The starting design is a 114-residue nanobody modelled against a cyanovirin-N domain-containing protein from Mortierella sp. NVP85, with both chains numbered sequentially rather than by an antibody scheme.

Target: MSFQLSSTDIHLVDGHILTASCEGGGGWHHATLDLNDFLGNKDGVFDVHSANFSHTAESVSIIVSQDKVTLVASLRKWDGSLNPTQHLDLSKYIVNDSGALRSVVYASPTGSAAALLGRVLRVHDPPSA

Starting nanobody: QVQLVESGGGLVQAEGSLRLSCLVSGDISINGYLGWYRQAPGKQREFVARIDSDGYTEYADSVRGRFTISKDNSKKTLYLQMGSLQPEDTAVYYCRLIGRGTYWGQGTQVTVSS

In silico complex, binder last:
């Protein structure tokens, strides 16, 4: 859940690649996660379970605190105007999995598992992450 | 530097079809928002269709079911397939790209005769 508590040197590369040194397996590992793989921009607002947010974003940065890691950007709206100072708490969606950064990943929403995955995080079994 | 060039407009009979193309050139990705707008004489420019950065499409109610927006990333080209054309579809059609900047094409005329 709070990957920042087990990670150092947390920063963005090229405005969309989350990069850190993550604790795992008795050591520290260089880890990356491309936020464009699961974050999008819907009319000037961050949208998880989407893609390619950085292609319509400006002034992208992160703010790291002990409580959360916040992605900050100005996001283009469908009318072309910028919606400034949008925030997303990345600590809700990213875990340190034994030295690797991973997005919270839903199992395929088929059968009975779909009812459990419709919440904020879209994980099949969030406590085990 | 960035240019959007529409083509494929022209004169067509009612119930006919046309395919518009918009070639994007310059140092820009087409993974932003791409769309088509139109402006009939004496009217304001109106939304026709959009494809979002993740591939979702949206259409104005007046064209839903008759028009299809698509893109080809390898050719950096946006398309609008227009079917069941009516005289009310007569307009100048503009493509638009919204990325880290916003861009318009110069427009292509579509005229639907009865």
């Amino acid at each position: 859940m709070s990957f920042q508590l087990s990670s150092t040197d947390i920063h963005l590369v090229d405005g969309h690649i989350l990069t850190a040194s993550c604790e795992g397996g008795g050591g520290w590992h260089h880890a990356t996660l491309d936020l464009n793989d699961f974050l999008g921009n819907k009319d000037g607002v961050f949208d998880v379970h989407s893609a390619n947010f950085s292609h319509t974003a400006e002034s992208v940065s992160i703010i790291v605190s002990q409580d959360k890691v916040t992605l900050v950007a100005s996001l283009r709206k469908w009318d072309g105007s910028l919606n400034p100072t949008q925030h997303l708490d990345l600590s809700k969606y990213i875990v340190n999995d034994s030295g690797a950064l991973r997005s919270v990943v839903y199992a395929s929403p088929t059968g009975s598992a779909a009812a459990l995955l419709g919440r904020v995080l879209r994980v099949h079994d969030p406590p085990s992450a | 530097q960035v240019q959007l060039v529409e083509s494929g407009g022209g004169l067509v009979q009612a119930e006919g079809s046309l395919r518009l193309s918009c070639l994007v050139s310059g140092d820009i990705s087409i993974n932003g928002y791409l769309g088509w707008y139109r402006q009939a004489p004496g009217k304001q420019r109106e939304f026709v269709a959009r494809i979002d950065s993740d591939g979702y499409t949206e259409y104005a109610d007046s064209v839903r079911g008759r028009f299809t927006i698509s893109k080809d990333n390898s050719k950096k080209t946006l398309y609008l397939q227009m079917g069941s054309l009516q005289p009310e579809d007569t307009a100048v059609y503009y493509c638009r790209l919204i990325g880290r900047g916003t861009y318009w094409g110069q427009g292509t005329q579509v005229t639907v005769s009865s």

The nanobody's CDR1 lies against the target's His55, Thr56 and Trp78. CDR2 meets Lys42, Trp78 and the loop from Ser50 to Asn52, while CDR3 reaches Ser54, His55 and the stretch from Arg76 to Gly80. Every structure and outcome here comes from prediction, with no laboratory measurement behind it.

Each mutant is made from, and compared with, the best design so far, called the template. Substituted residues are always the nanobody's, and the residues they touch are the target's.

What happens when Tyr33Leu and Asp52Thr are made together? Tyr33 hydrogen-bonds to Asn41 and the Asp43 backbone and rests against Thr56, Lys77 and Trp78. Asp52 forms a salt bridge with Lys42 and a hydrogen bond to Trp78. The mutant ranks worse and cannot be placed reliably. Losing the aromatic ring or the negative charge could be responsible.

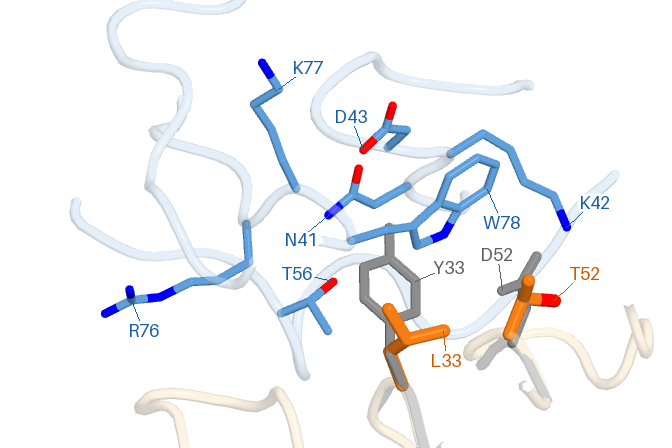
Tyr33Leu and Asp52Thr are overlaid on the template's pose near Asn41, Lys42 and Trp78, with old side chains gray, new ones orange and target residues blue. Each close-up shows one of several predicted models, with close polar atoms joined by dashes; a bond that most other predictions lack is treated as absent in the text.

How do Ser29Leu and Asp54Phe fare? Ser29 only grazes His55, while Asp54 pairs with Lys42, hydrogen-bonds to Ser50 and touches Ala51, though it sits near the like-charged Asp47. The modelled interface deteriorates sharply, leaving the pose uncertain. Phenylalanine can form neither of the aspartate's polar links, a plausible cost, although the leucine may contribute.

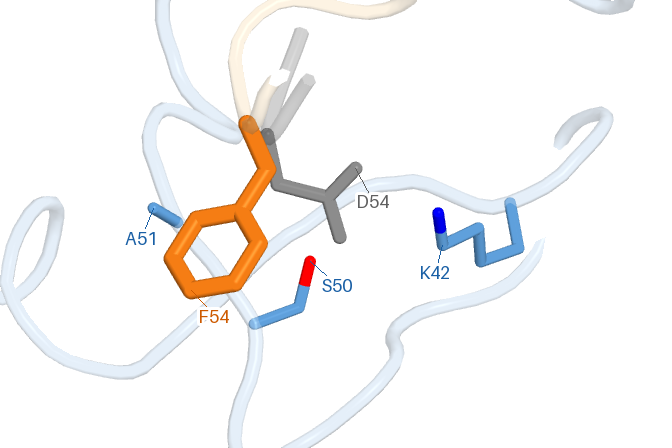
Asp54Phe is overlaid on the template's pose beside Lys42, Ser50 and Ala51.

What about Tyr33Met with Tyr56Glu? Tyr33 lies between Asn41 and Trp78, whereas Tyr56 hardly reaches Lys42. This mutant ranks better, and both substitutions enter the template. Met33 gives up the tyrosine's hydrogen bonds but still packs against Thr56 and Trp78, and Glu56 gains a salt bridge to Lys42. Elsewhere, Ile98 slips away from Gly80. The ring at 33 appears dispensable, and the added charge may help.

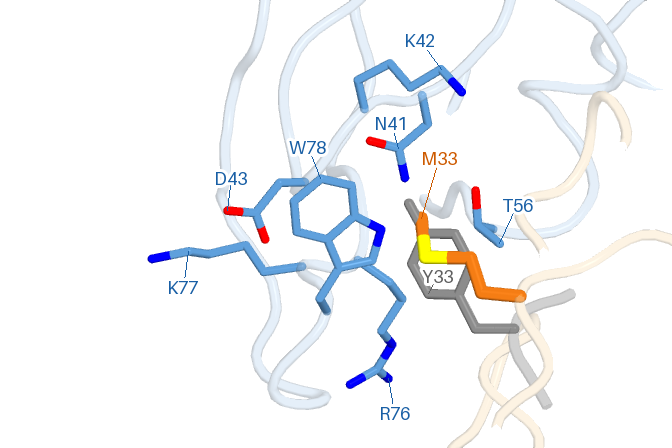
Tyr33Met is shown with Asn41, Thr56, Lys77 and Trp78.

What follows from Arg50Trp and Glu56Ile? Arg50 lies against Trp78, and Glu56 holds the new salt bridge to Lys42. The result ranks far worse, with no dependable placement. Isoleucine offers the lysine no polar partner, and a rigid tryptophan may fit poorly where a flexible arginine lay.

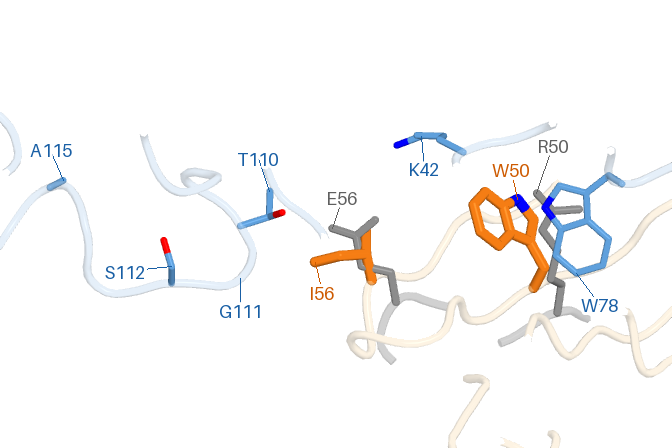
Arg50Trp and Glu56Ile appear with Lys42 and Trp78.

What does Asn31Phe do by itself? Asn31 rests against His55. The modelled interface deteriorates badly, and the nanobody's position becomes unclear. This substitution alone accounts for the drop, suggesting that a small polar side chain suits the spot better than a hydrophobic ring.

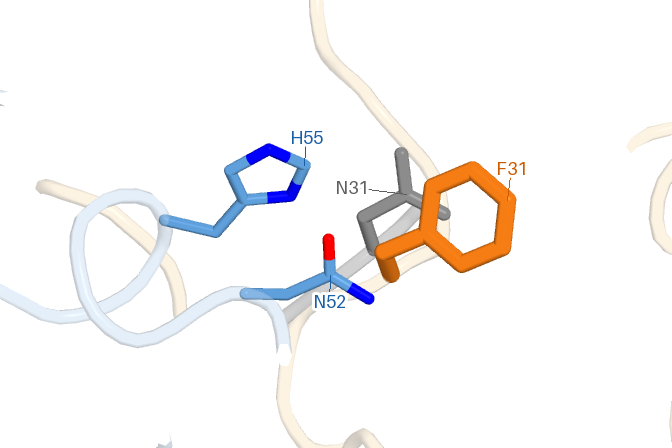
Asn31Phe is shown beside Asn52 and His55.

How does the model respond to Ile98Val? Ile98, in CDR3, packs against Arg76 and Trp78. The mutant ranks worse. Valine keeps both neighbours, the nanobody's Tyr37 gains contact with Trp78 as Asp52 stops packing there, and Asn31 reaches Asn52. These contacts do not readily explain the decline, though a side chain one carbon shorter may fill the space less well.

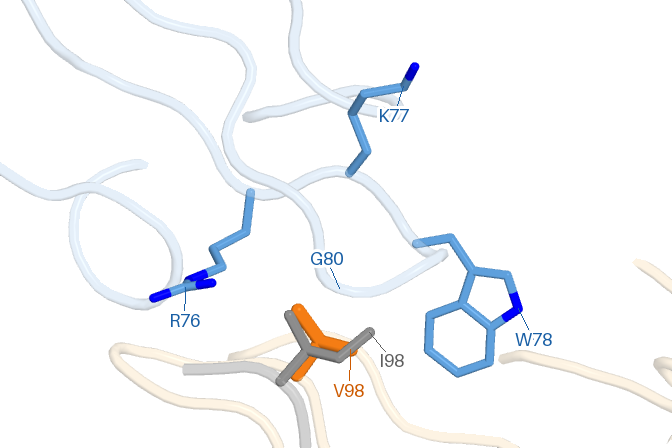
Ile98Val is shown among Arg76, Lys77, Trp78 and Gly80.

Where do Gly32Ala and Glu56Ser lead? Gly32 just brushes His55 and Thr56, and Glu56 is paired with Lys42. The modelled interface improves, so the template takes both substitutions. Ala32 remains a marginal contact, Ser56 hydrogen-bonds to Lys42, and CDR1 gains packing from Ser29 to His55 and from Asn31 to Asn52. Position 56 apparently needs no charge. Alanine may steady the loop, but its share cannot be separated from the serine's.

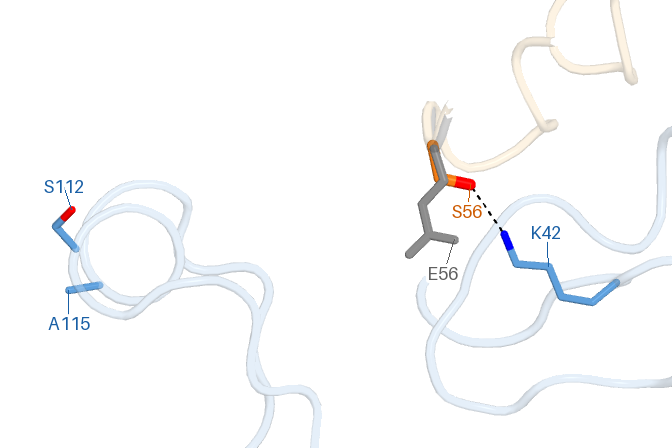
Glu56Ser is shown with Lys42, Ser112 and Ala115.

What is the effect of Arg50Gln plus Gly101Ser? Arg50 leans on Trp78, and Gly101 scarcely meets Arg76. The mutant ranks much worse and yields no trustworthy pose. Glutamine lacks the reach and charge with which arginine can engage an aromatic ring, though replacing glycine could also strain CDR3.

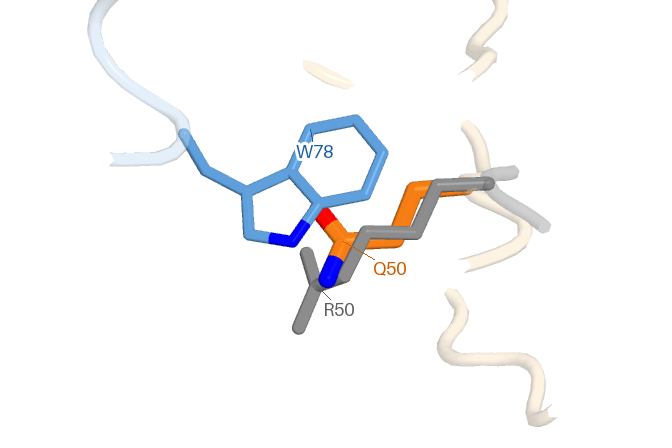
Arg50Gln is shown next to Trp78.

How do Ser53Phe and Ile98Met compare with the template? Ser53 hydrogen-bonds to the Ala51 backbone and, through its own backbone, to Asn52. In this template, Ile98 touches Arg76, Trp78 and Gly80. The modelled interface deteriorates severely, and no placement is convincing. Phenylalanine removes a hydroxyl and adds bulk against the target's loop, while unbranched methionine may pack differently from isoleucine.

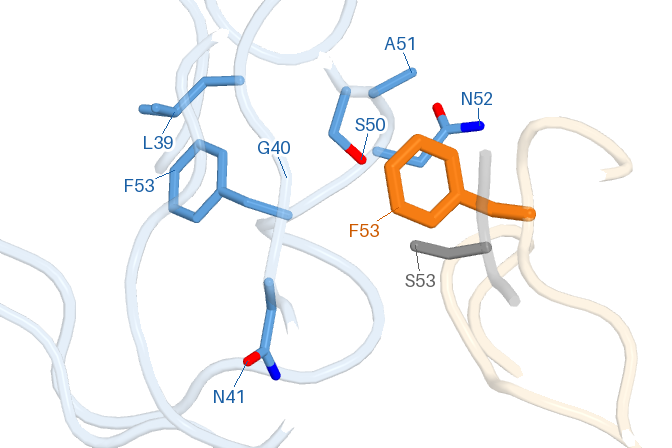
Ser53Phe is overlaid on the template's pose near Asn41, Ser50, Ala51 and Asn52.

What comes of Ser29Val with Asp52Pro? Ser29 now sits against His55, and Asp52 pairs with Lys42 while touching Trp78. This combination ranks far worse, its pose unresolved. Proline removes the charge and constrains the CDR2 backbone, making it a likely cause, though valine is not tested separately.

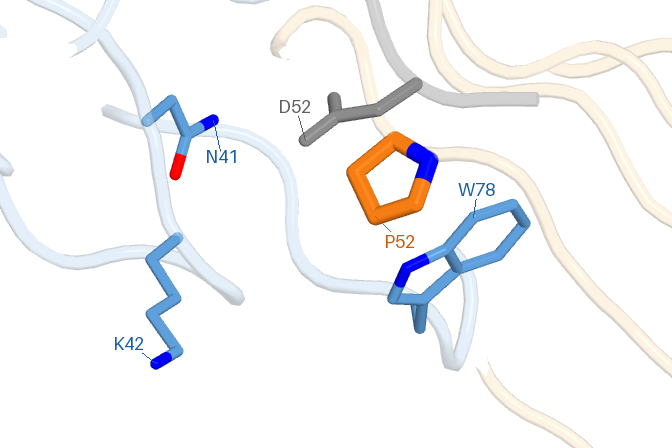
Asp52Pro is shown with Asn41, Lys42 and Trp78.

What if the only substitution is Ile98Thr? Ile98 fills the space beside Arg76, Trp78 and Gly80. The mutant ranks much worse, and the model cannot settle on an arrangement. Threonine is about the size of valine but polar, so this patch seems to reward both hydrophobic character and isoleucine's extra length.

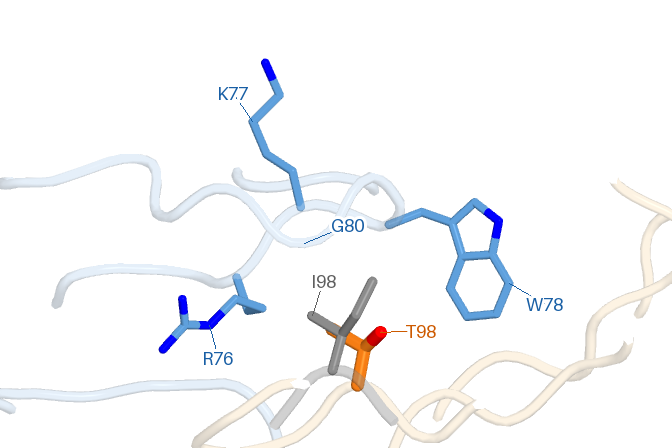
Ile98Thr is shown among Arg76, Lys77, Trp78 and Gly80.

What do Ala32Asn and Arg100Tyr bring? Ala32 lightly touches His55 and Thr56. Arg100 hydrogen-bonds to the Ser54 backbone, and its own backbone bonds to His55 and Arg76. The modelled interface deteriorates greatly, with the pose left in doubt. Tyrosine may be unable to reproduce arginine's link to Ser54, or asparagine may crowd a position suited to glycine and alanine.

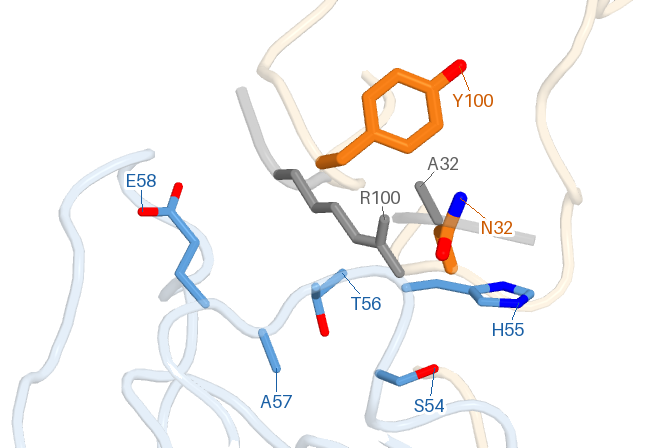
Arg100Tyr and Ala32Asn appear with Ser54, His55 and Thr56.

How does Asp52Tyr with Ile98Leu turn out? Both original residues touch Trp78, with Asp52 also pairing with Lys42 and Ile98 reaching Arg76 and Gly80. The mutant ranks far worse. Tyr52 and Leu98 keep only the Trp78 contact. Asp54 and Ser56 also lose their links to Lys42, and Asp54 ends up near the negative Asp47. The loss of this polar network probably matters, as may leucine's reduced packing.

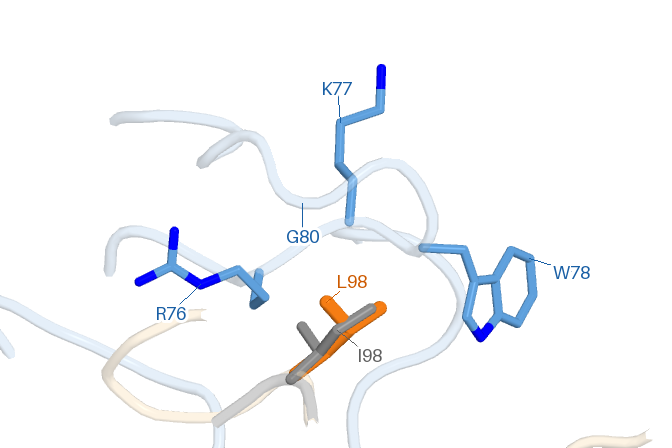
Ile98Leu is shown among Arg76, Lys77, Trp78 and Gly80.

What happens with Asn31Tyr and Asp54Gly? Asn31 packs against Asn52 and His55, while Asp54 pairs with Lys42 and lies along Ser50 and Ala51. The modelled interface deteriorates. Tyr31 keeps the asparagine's neighbours, so a ring can fit here, but Gly54 only skims the loop. Although Ser53 gains a hydrogen bond to the Asn41 backbone, Asp52 and Ser56 let go of Lys42, and Arg100 loses its bond to Ser54. Asp54 may therefore help hold its neighbours in place.

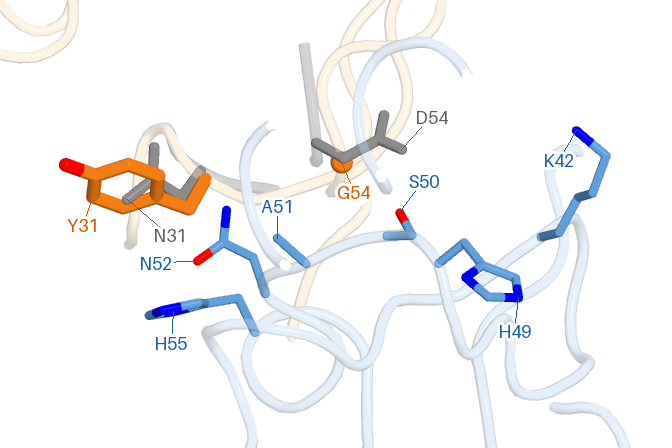
Asp54Gly and Asn31Tyr appear with Lys42, Ser50, Ala51, Asn52 and His55.

What does Ser53Thr do alone? Ser53 hydrogen-bonds to Ala51 and Asn52. The mutant ranks better and becomes the template. Thr53 preserves those bonds and adds packing against Asn52, while Met33 now reaches Arg76. The extra methyl group probably fills a little space without sacrificing the hydroxyl.

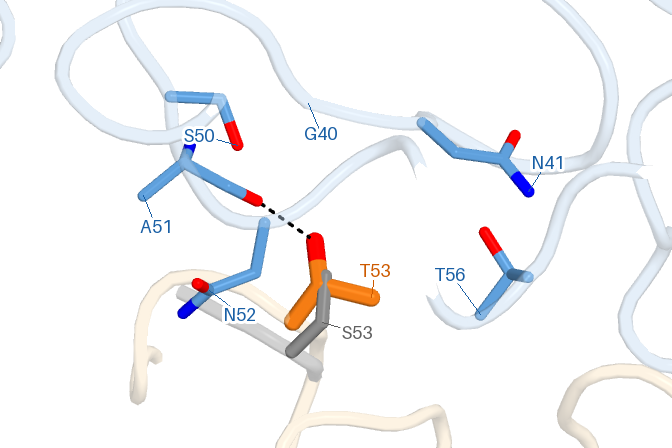
Ser53Thr is shown with Asn41, Ser50, Ala51 and Asn52.

This last template is the best design overall. It carries Gly32Ala, Tyr33Met, Ser53Thr and Tyr56Ser, ranks far better than the start, and has a confidently predicted interface.

Final nanobody: QVQLVESGGGLVQAEGSLRLSCLVSGDISINAMLGWYRQAPGKQREFVARIDTDGSTEYADSVRGRFTISKDNSKKTLYLQMGSLQPEDTAVYYCRLIGRGTYWGQGTQVTVSS

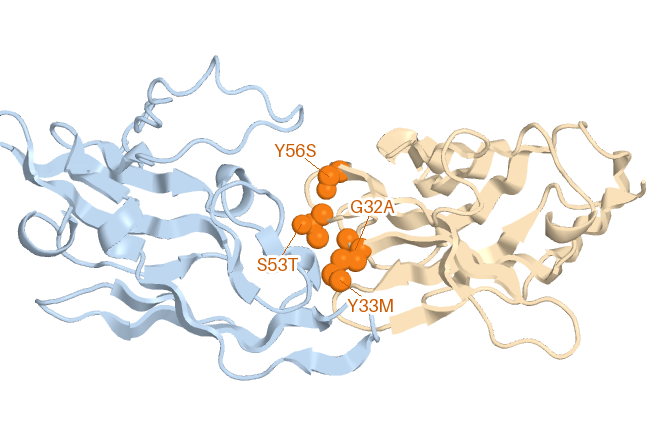
The final complex shows the target in pale blue and the nanobody in pale orange, with side chains that differ from the start as orange spheres.

The predictions favor a binder that surrounds the target's Lys42 with polar partners and packs closely around Trp78. For Lys42, that means aspartates at nanobody positions 52 and 54 and a hydrogen-bonding residue such as serine at 56. For Trp78, it means Met33, Arg50 and especially Ile98, where even valine ranks worse. Along the target's Ala51 to Thr56, the models prefer threonine at 53, asparagine at 31, small residues at 29 and 32, and Arg100 bonding to the backbone.

The predictions argue against removing either aspartate, putting a ring at 31, 50 or 53, and making 98 shorter or polar. The evidence is firmest at 31, 53 and 98, where single substitutions are tested, while the other preferences are inferred from paired changes.